# Designing a nanobody around a helical tyrosine

A tyrosine on a helix, flanked by a loop bearing more aromatic side chains, marks this site on phosphatidylinositol 3-kinase regulatory subunit gamma-like isoform X1 from Haliotis. The sequence may represent one domain of the protein.

Target: MHANGVKSSDDNMSDSHSYWAAIYYNSSNRDKANDIIRQLAEDGVFLVRDGTQGDKVLVVYADNKPRKFRIENVQGKYCLESNHEVVYSSVEELLHYYYTTFLPHYNVYLTTPFQLHPRFSSDMMW

Starting nanobody: QVQLQESGGGLVQAGGSLRLSCAASGSTSSIDLMGWYRQAPGKQRELVAAINSGGSPQYANSVKGRFTISRDNAANTVYLQMNSLKPEDTAVYYCNVRQISSNLLPIDYWGQGTQVTVSS

Predicted structure:
């Protein structure tokens, strides 16, 4: 989407990629990511963080705990590791599917990006 | 904005049946999920059943085999056929409609609720 060498990443986080601003936890602190979801404690509230091998991890509150779903990327095709039958060309489209279909192994839909939850506070990220 | 009109609740004896209906109106050009939640006194609201725009239903384990959800996309109406009702099905049942906005954020609308009471 964005042109090479332009200030697109900074500029677009506020304007054209507001979805990622709402869902993305940009930190290596995996325990804090789990703590945020645990504190919000509402089925379907979620975030996306980086994994250890360049992958993304979806963290969702389900069955009274933060639950992790690895997002696989194979040549620009994305799926949850736990459901290879559902494949999309972007993480955003993959997440859109799970707003209307149960996550694997849980009777839970995605609902609320963590930063948009009414009880979210930036203090939780420390 | 989406407005929801629920009907079909009431009092029924155990083993009986009820059919709930919920019609959506207003800004209904794309409704991605329709469903029913219930809340018994002192308990949290829980999913009962939902059905997406493609007609794929999902059920709570406690109602599977007894309840059937269906949807009329042209009428923007969702139905819940509740058979073999038990006293533990007693609750206020809420219609839910979900739309996914153009920025991929979900928006949920809720009905006022309809009481279902199952007597032994």
């Amino acid at each position: 989407m964005h042109a090479n060498g332009v200030k697109s990443s900074d500029d677009n986080m506020s304007d054209s990629h507001s979805y990622w601003a709402a869902i993305y936890y940009n930190s290596s602190n995996r325990d804090k990511a789990n703590d945020i979801i645990r504190q919000l404690a509402e089925d379907g509230v979620f975030l996306v963080r980086d994994g250890t091998q360049g992958d993304k991890v979806l963290v969702v509150y389900a069955d009274n705990k933060p639950r992790k779903f690895r997002i696989e990327n194979v040549q620009g095709k994305y799926c949850l590791e736990s459901n290879h039958e559902v494949v999309y060309s972007s993480v955003e489209e993959l997440l859109h599917y799970y707003y209307t279909t149960f996550l694997p192994h849980y009777n839970v839909y995605l609902t609320t990006p963590f930063q948009l939850h009414p009880r979210f506070s930036s203090d939780m990220m420390w | 904005q989406v407005q929801l009109q629920e009907s079909g609740g009431g009092l029924v004896q155990a083993g009986g049946s009820l059919r709930l209906s919920c019609a959506a109106s207003g800004s209904t050009s794309s409704i991605d999920l329709m469903g029913w939640y219930r809340q018994a006194p002192g308990k949290q609201r829980e999913l009962v059943a939902a059905i997406n725009s493609g007609g794929s239903p999902q059920y709570a384990n406690s109602v599977k085999g007894r309840f059937t959800i269906s949807r009329d996309n042209a009428a923007n109406t969702v139905y819940l056929q509740m058979n073999s009702l038990k006293p533990e099905d007693t609750a206020v049942y809420y219609c839910n409609v979900r739309q996914i906005s153009s920025n991929l954020l979900p928006i949920d609308y809720w009905g006022q609720g309809t009481q279902v009471t199952v007597s032994s």

All structures and binding outcomes here are computational estimates, and none has been measured. Numbering is sequential along each chain rather than by an antibody scheme. Changes are always in the binder, and each candidate is built from and compared with the current lead, initially the starting nanobody.

## CDR1 and CDR3 along the helices

Problem. Binder D32 grazes target T100, while binder L105 packs against target Y19, P113 and L116. What follows from D to E at position 32 and L to F at position 105?

Solution. Predicted binding is about the same, and neither change is kept. The longer E32 hydrogen-bonds to target H96, and F105 adds target A22 to its neighbours. Extra contacts need not bring an advantage.

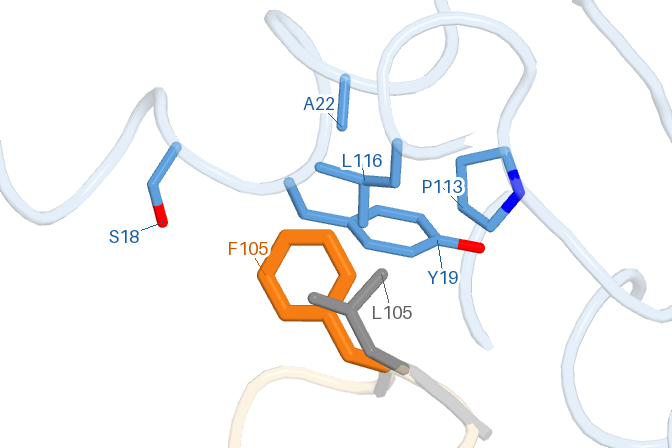
L to F at position 105 near target Y19, A22, P113 and L116, with the old side chain gray, the new one orange and target residues blue. In every panel, a dashed line is a polar contact in that particular model; only those that persist from model to model count as bonds in the text.

Problem. Binder L33 rests on target T100 and Y109, binder I100 on target H96 and Y99, and binder N103 brushes target S18 and Y19. What about L to I at position 33, I to V at 100 and N to T at 103?

Solution. The calculation is essentially indifferent, so the current lead stands. I33 loses target Y109, V100 touches target H96 and T100, and T103 skims target S14. These modest changes seem tolerated together.

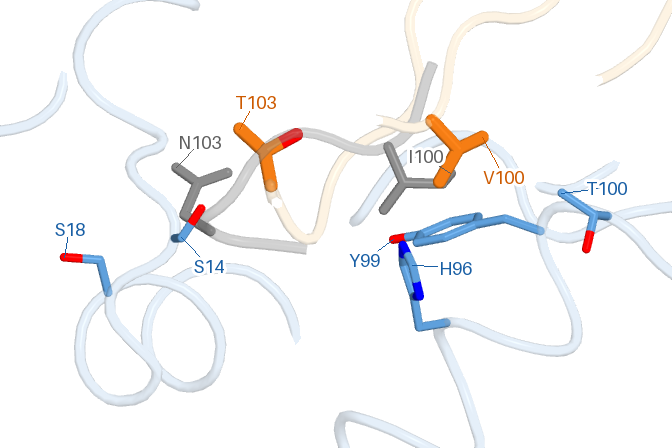
N to T at position 103 and I to V at 100, near target S14, S18, H96, Y99 and T100.

## CDR2 and CDR3 across the aromatic patch

Problem. Binder Y59 lightly touches target F102 and N107. Binder R98 hydrogen-bonds to the backbone of target Y99 and L110, and binder L104 packs on target Y19 and E92, its backbone bonding to target Y99. How do Y to W at position 59, R to F at 98 and L to H at 104 fare?

Solution. The candidate is far less likely to bind, by the model, which cannot place it reliably. Phenylalanine cannot donate arginine's hydrogen bonds, one plausible cause among these changes.

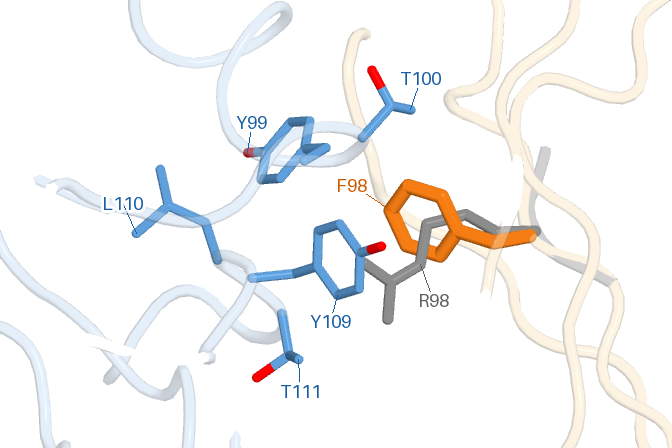
R to F at position 98, overlaid on the earlier pose, near target Y99, Y109 and L110.

Problem. Binder N52 just reaches target T100 and T101, and binder P106 lies against target Y99. What happens with N to S at position 52 and P to L at 106?

Solution. The pair is strongly disfavored by the calculation, leaving no dependable pose. Serine may be too short, or leucine may suit the loop poorly, but the contacts do not settle it.

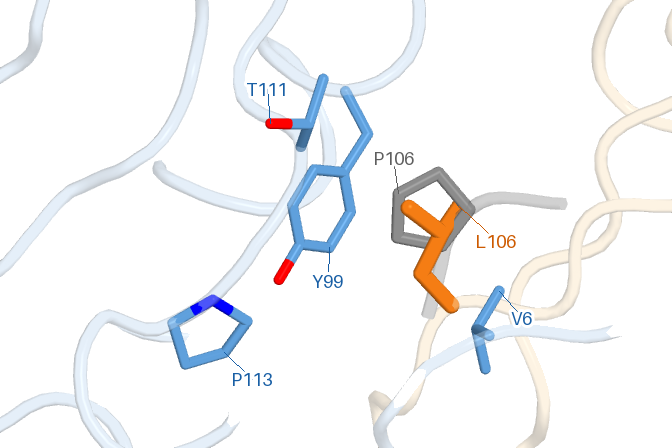
P to L at position 106 near target Y99, T111 and P113.

Problem. Binder Q58 packs against target F102 and Y109. What if Q to F at position 58 accompanies N to H at 52, beside target T100, and R to W at 98, the backbone-bonding position?

Solution. The combination is computed to be highly unfavorable, and its placement is uncertain. The new rings may crowd the surface, and tryptophan cannot reproduce arginine's bonding geometry.

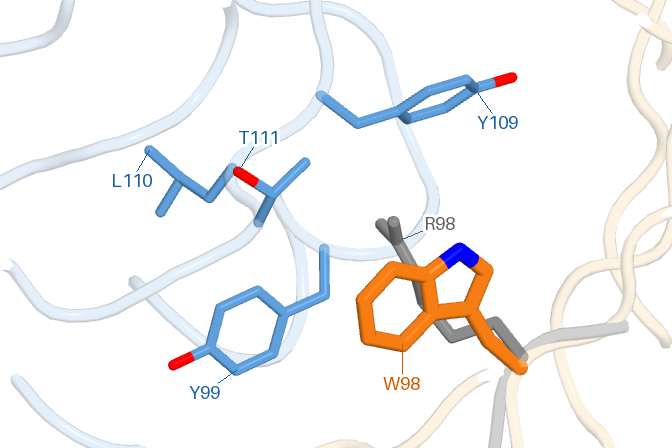
R to W at position 98, overlaid on the earlier pose, near target Y99, Y109 and L110.

Problem. With the same contacts at stake, how do Q to V at position 58 and R to M at 98 compare?

Solution. Binding is again far less likely, by the model, with no trustworthy arrangement. Methionine is slender like arginine but lacks its donors, and valine is nonpolar, so lost polarity may matter more than bulk.

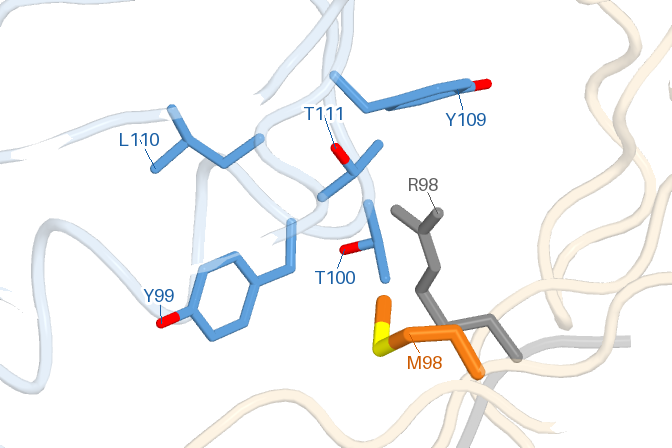
R to M at position 98 near target Y99, T100 and L110.

Problem. Binder Q58 meets target F102 and Y109, and binder I100 meets target H96 and Y99. What comes of Q to D at position 58 and I to V at 100?

Solution. This candidate is favored by the calculation and becomes the current lead. Both positions keep their packing partners, and D58 adds a hydrogen bond to target Y109. A carboxylate suits a tyrosine hydroxyl, making this the likelier explanation, although neither change is tested alone.

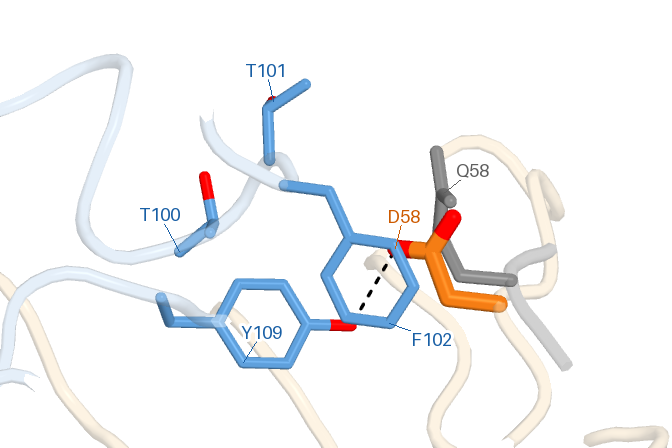
Q to D at position 58 near target F102 and Y109.

Problem. Binder D32 grazes target T100, binder D58 bonds to target Y109, and binder S102 has no steady partner. What do D to F at position 32, D to N at 58 and S to G at 102 do?

Solution. They are computed to be very unfavorable, with no convincing complex. Neutral asparagine may accept the tyrosine's bond less well, while glycine could loosen CDR3.

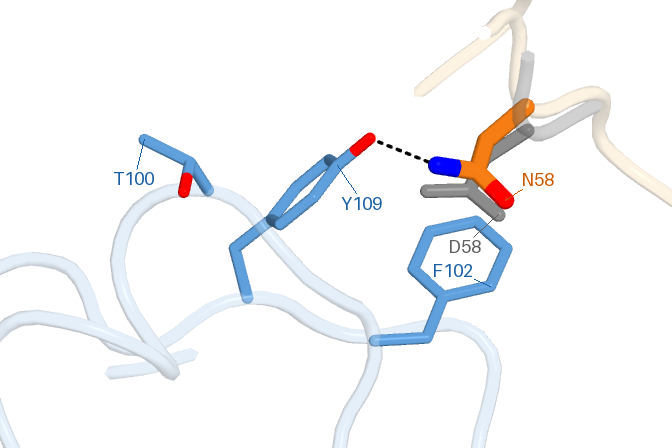
D to N at position 58 near target T100, F102 and Y109.

## The CDR3 tip and its supporting contacts

Problem. Binder A50 and D58 both contact target Y109, and binder L104 now rests on target Y19 and H96. What is the effect of A to I at position 50, D to W at 58 and L to T at 104?

Solution. The calculation strongly disfavors them and finds no reliable pose. Larger side chains may crowd target Y109, and threonine offers less nonpolar surface than leucine.

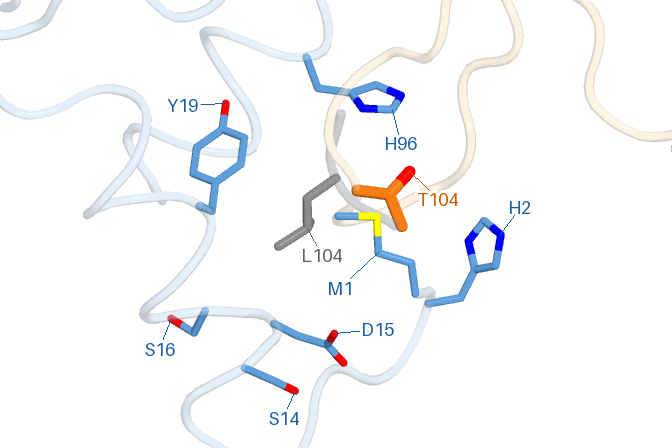
L to T at position 104 near target S16, Y19 and H96.

Problem. Binder R98 bonds to the target backbone, binder S102 is unengaged, and binder L104 touches target Y19 and H96. How do R to P at position 98, S to N at 102 and L to A at 104 perform?

Solution. The candidate is much less likely to bind, by the model, and its position is unresolved. Proline removes hydrogen-bond donors and alanine removes packing surface, so either could contribute.

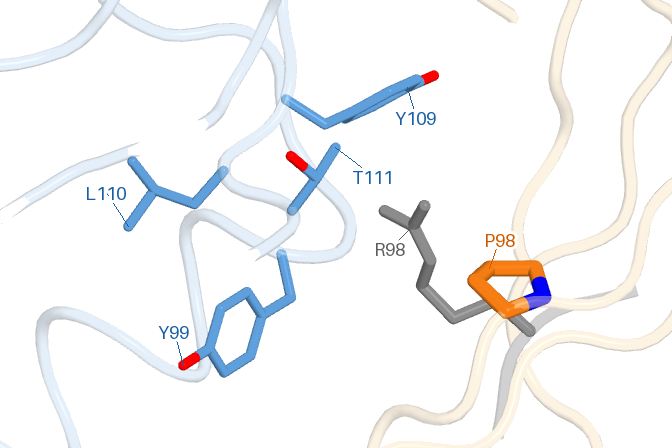
R to P at position 98, overlaid on the earlier pose, near target Y99, Y109 and L110.

Problem. Binder L33 and A50 share target Y109, while binder L104 sits by target Y19. What results from L to K at position 33, A to I at 50 and L to F at 104?

Solution. The set is computed to be sharply unfavorable, without a credible pose. Lysine brings charge to an aromatic contact, and both other changes add bulk that may not fit.

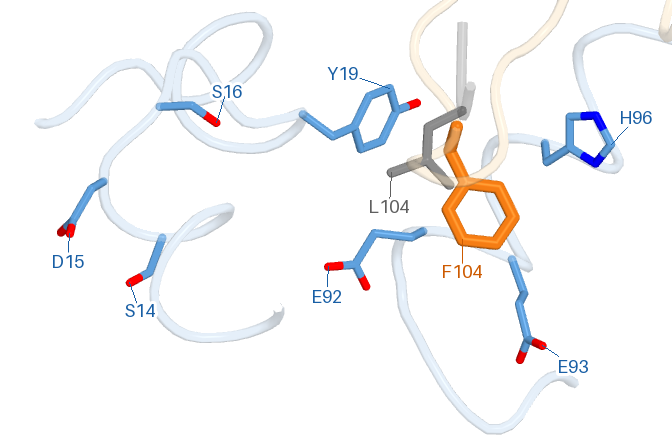
L to F at position 104 near target Y19, E92 and H96.

Problem. Binder N52 now lacks a steady contact, binder Y59 brushes target F102 and N107, and binder L105 packs on target Y19 and L116. What if we make N to F at position 52, Y to F at 59 and L to F at 105?

Solution. These changes are heavily disfavored by the calculation, and docking is uncertain. F105 is tolerated in the first candidate, so suspicion leans toward CDR2, though the lost contacts there are too slight to explain it.

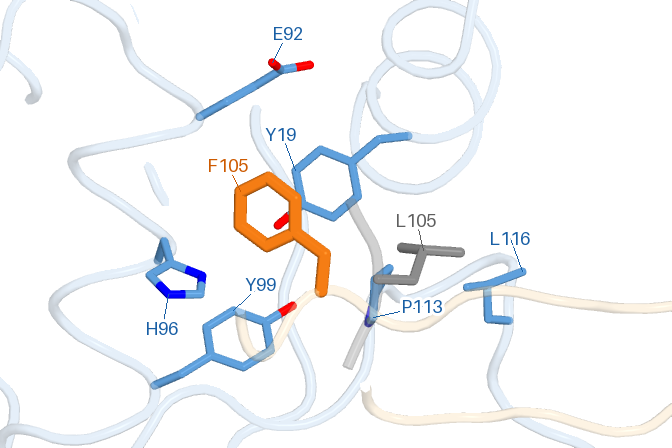
L to F at position 105 near target Y19, P113 and L116.

## The rim and the threonine loop

Problem. Binder G54 and N103 have no steady partners, and binder P106 packs on target Y99. What follows from G to R at position 54, N to Q at 103 and P to R at 106?

Solution. The candidate is far more likely to bind, by the model, and becomes the current lead. R54 packs on target Y97 and hydrogen-bonds to target T100, while Q103 bonds to the backbone of target Y19. R106 packs on target Y99 and T111, bonding to the T111 backbone and to target T112.

The pose shifts, letting binder N52 pack on target T100 and bond to its backbone and to target T101. Binder A50 loses its packing on target Y109, binder L105 its packing on target Y19, and binder R98 its bond to target L110. Long polar side chains plausibly reach new partners, but the credit is shared.

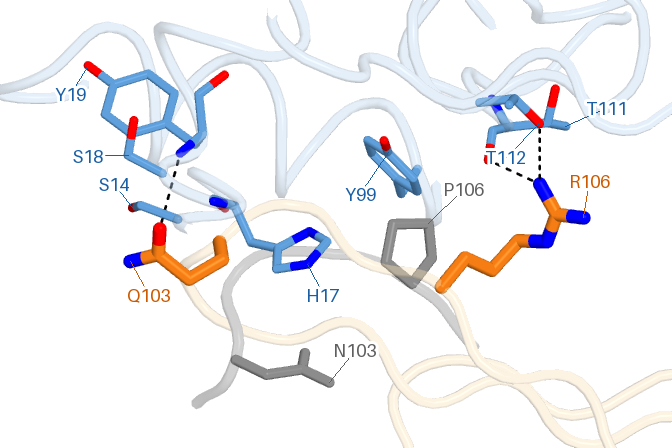
P to R at position 106 and N to Q at 103, near target Y19, Y99, T111 and T112.

Problem. Binder V100 packs on target H96 and Y99, its backbone bonding to that histidine. Binder S102 skims target Y19 and E92, and binder L105 skims target L116. What about V to Y at position 100, S to T at 102 and L to A at 105?

Solution. This is computed to be strongly unfavorable. Y100 keeps target Y99 and bonds to the target L110 backbone, but abandons target H96. T102 meets target S14, and A105 has no steady contact. Binder N52 loses its bond to target T101, and binder L104 leaves target E92 and L95. The large tyrosine may unseat the loop.

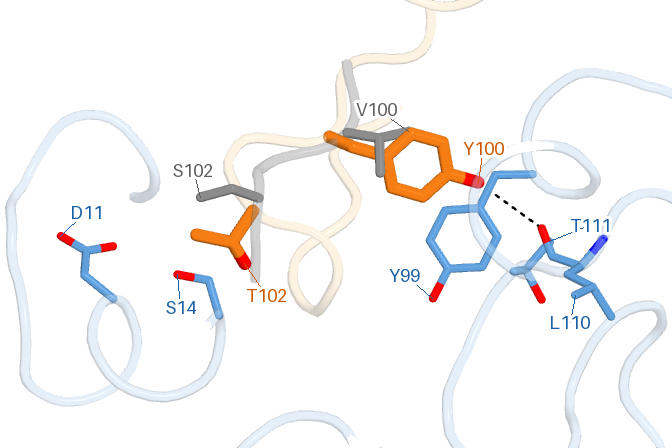
V to Y at position 100 and S to T at 102, with the old binder overlaid on the new pose, near target S14, Y99 and L110.

Problem. Binder A50 grazes target Y109, and binder N52 bonds to target T100 and T101. How do A to S at position 50 and N to R at 52 fare?

Solution. Binding becomes far less likely, by the model, and no pose is assured. Arginine is probably too long to preserve asparagine's close-range bonds, though serine may also contribute.

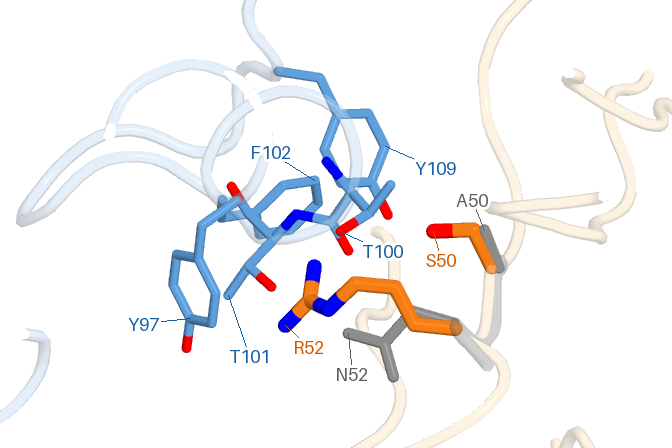
N to R at position 52 and A to S at 50, overlaid on the earlier pose, near target T100, T101 and Y109.

Problem. Binder S102 brushes target Y19 and E92, binder R106 engages target Y99, T111 and T112, and binder I107 has no steady partner. What comes of S to R at position 102, R to K at 106 and I to T at 107?

Solution. The calculation favors this candidate, making it the current lead. R102 only grazes target S16, Y19 and E92, K106 keeps the packing but loses arginine's hydrogen bonds, and T107 stays unengaged. The contacts do not explain the gain.

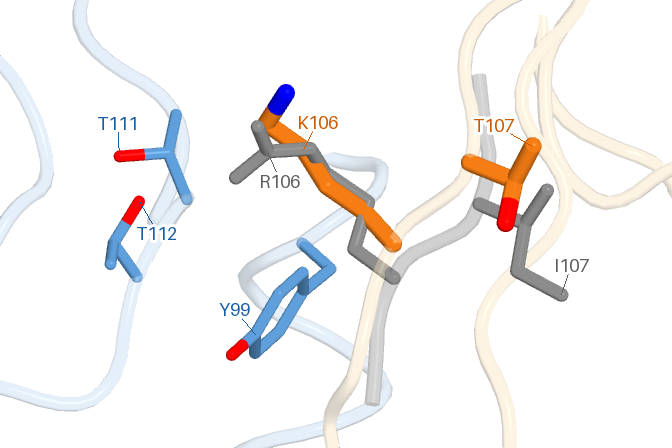
R to K at position 106 and I to T at 107, near target Y99, T111 and T112.

## What the target wants

That last candidate is the best overall, far more likely to bind than the start, by the model, with a confidently predicted interface. It carries the changes to R54, D58, V100, R102, Q103, K106 and T107.

Final nanobody: QVQLQESGGGLVQAGGSLRLSCAASGSTSSIDLMGWYRQAPGKQRELVAAINSRGSPDYANSVKGRFTISRDNAANTVYLQMNSLKPEDTAVYYCNVRQVSRQLLKTDYWGQGTQVTVSS

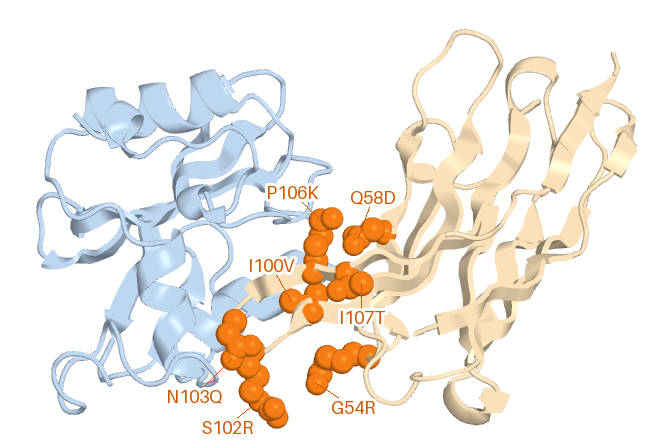
The final complex, with the target pale blue, the binder pale orange and side chains that differ from the start as orange spheres.

The predictions favor aliphatic packing around target Y99. Binder V100 covers it and target H96, binder L104 also spans target Y19, E92 and L95, and binder L105 reaches target L116. A long basic side chain at binder position 106 suits target Y99 and T111.

On the target's loop, they favor binder L33 and L47 against target Y109, supported by short polar groups: binder D58 bonding to target Y109 and the F102 backbone, binder N52 to target T100 and T101, and binder N61 to target N107.

They argue against aromatic bulk at binder positions 52, 58 and 100, and against replacing binder A50, R98 or L104, although R98 is not among the final design's main contacts. Because changes always come in groups, these are cautions inferred from combinations.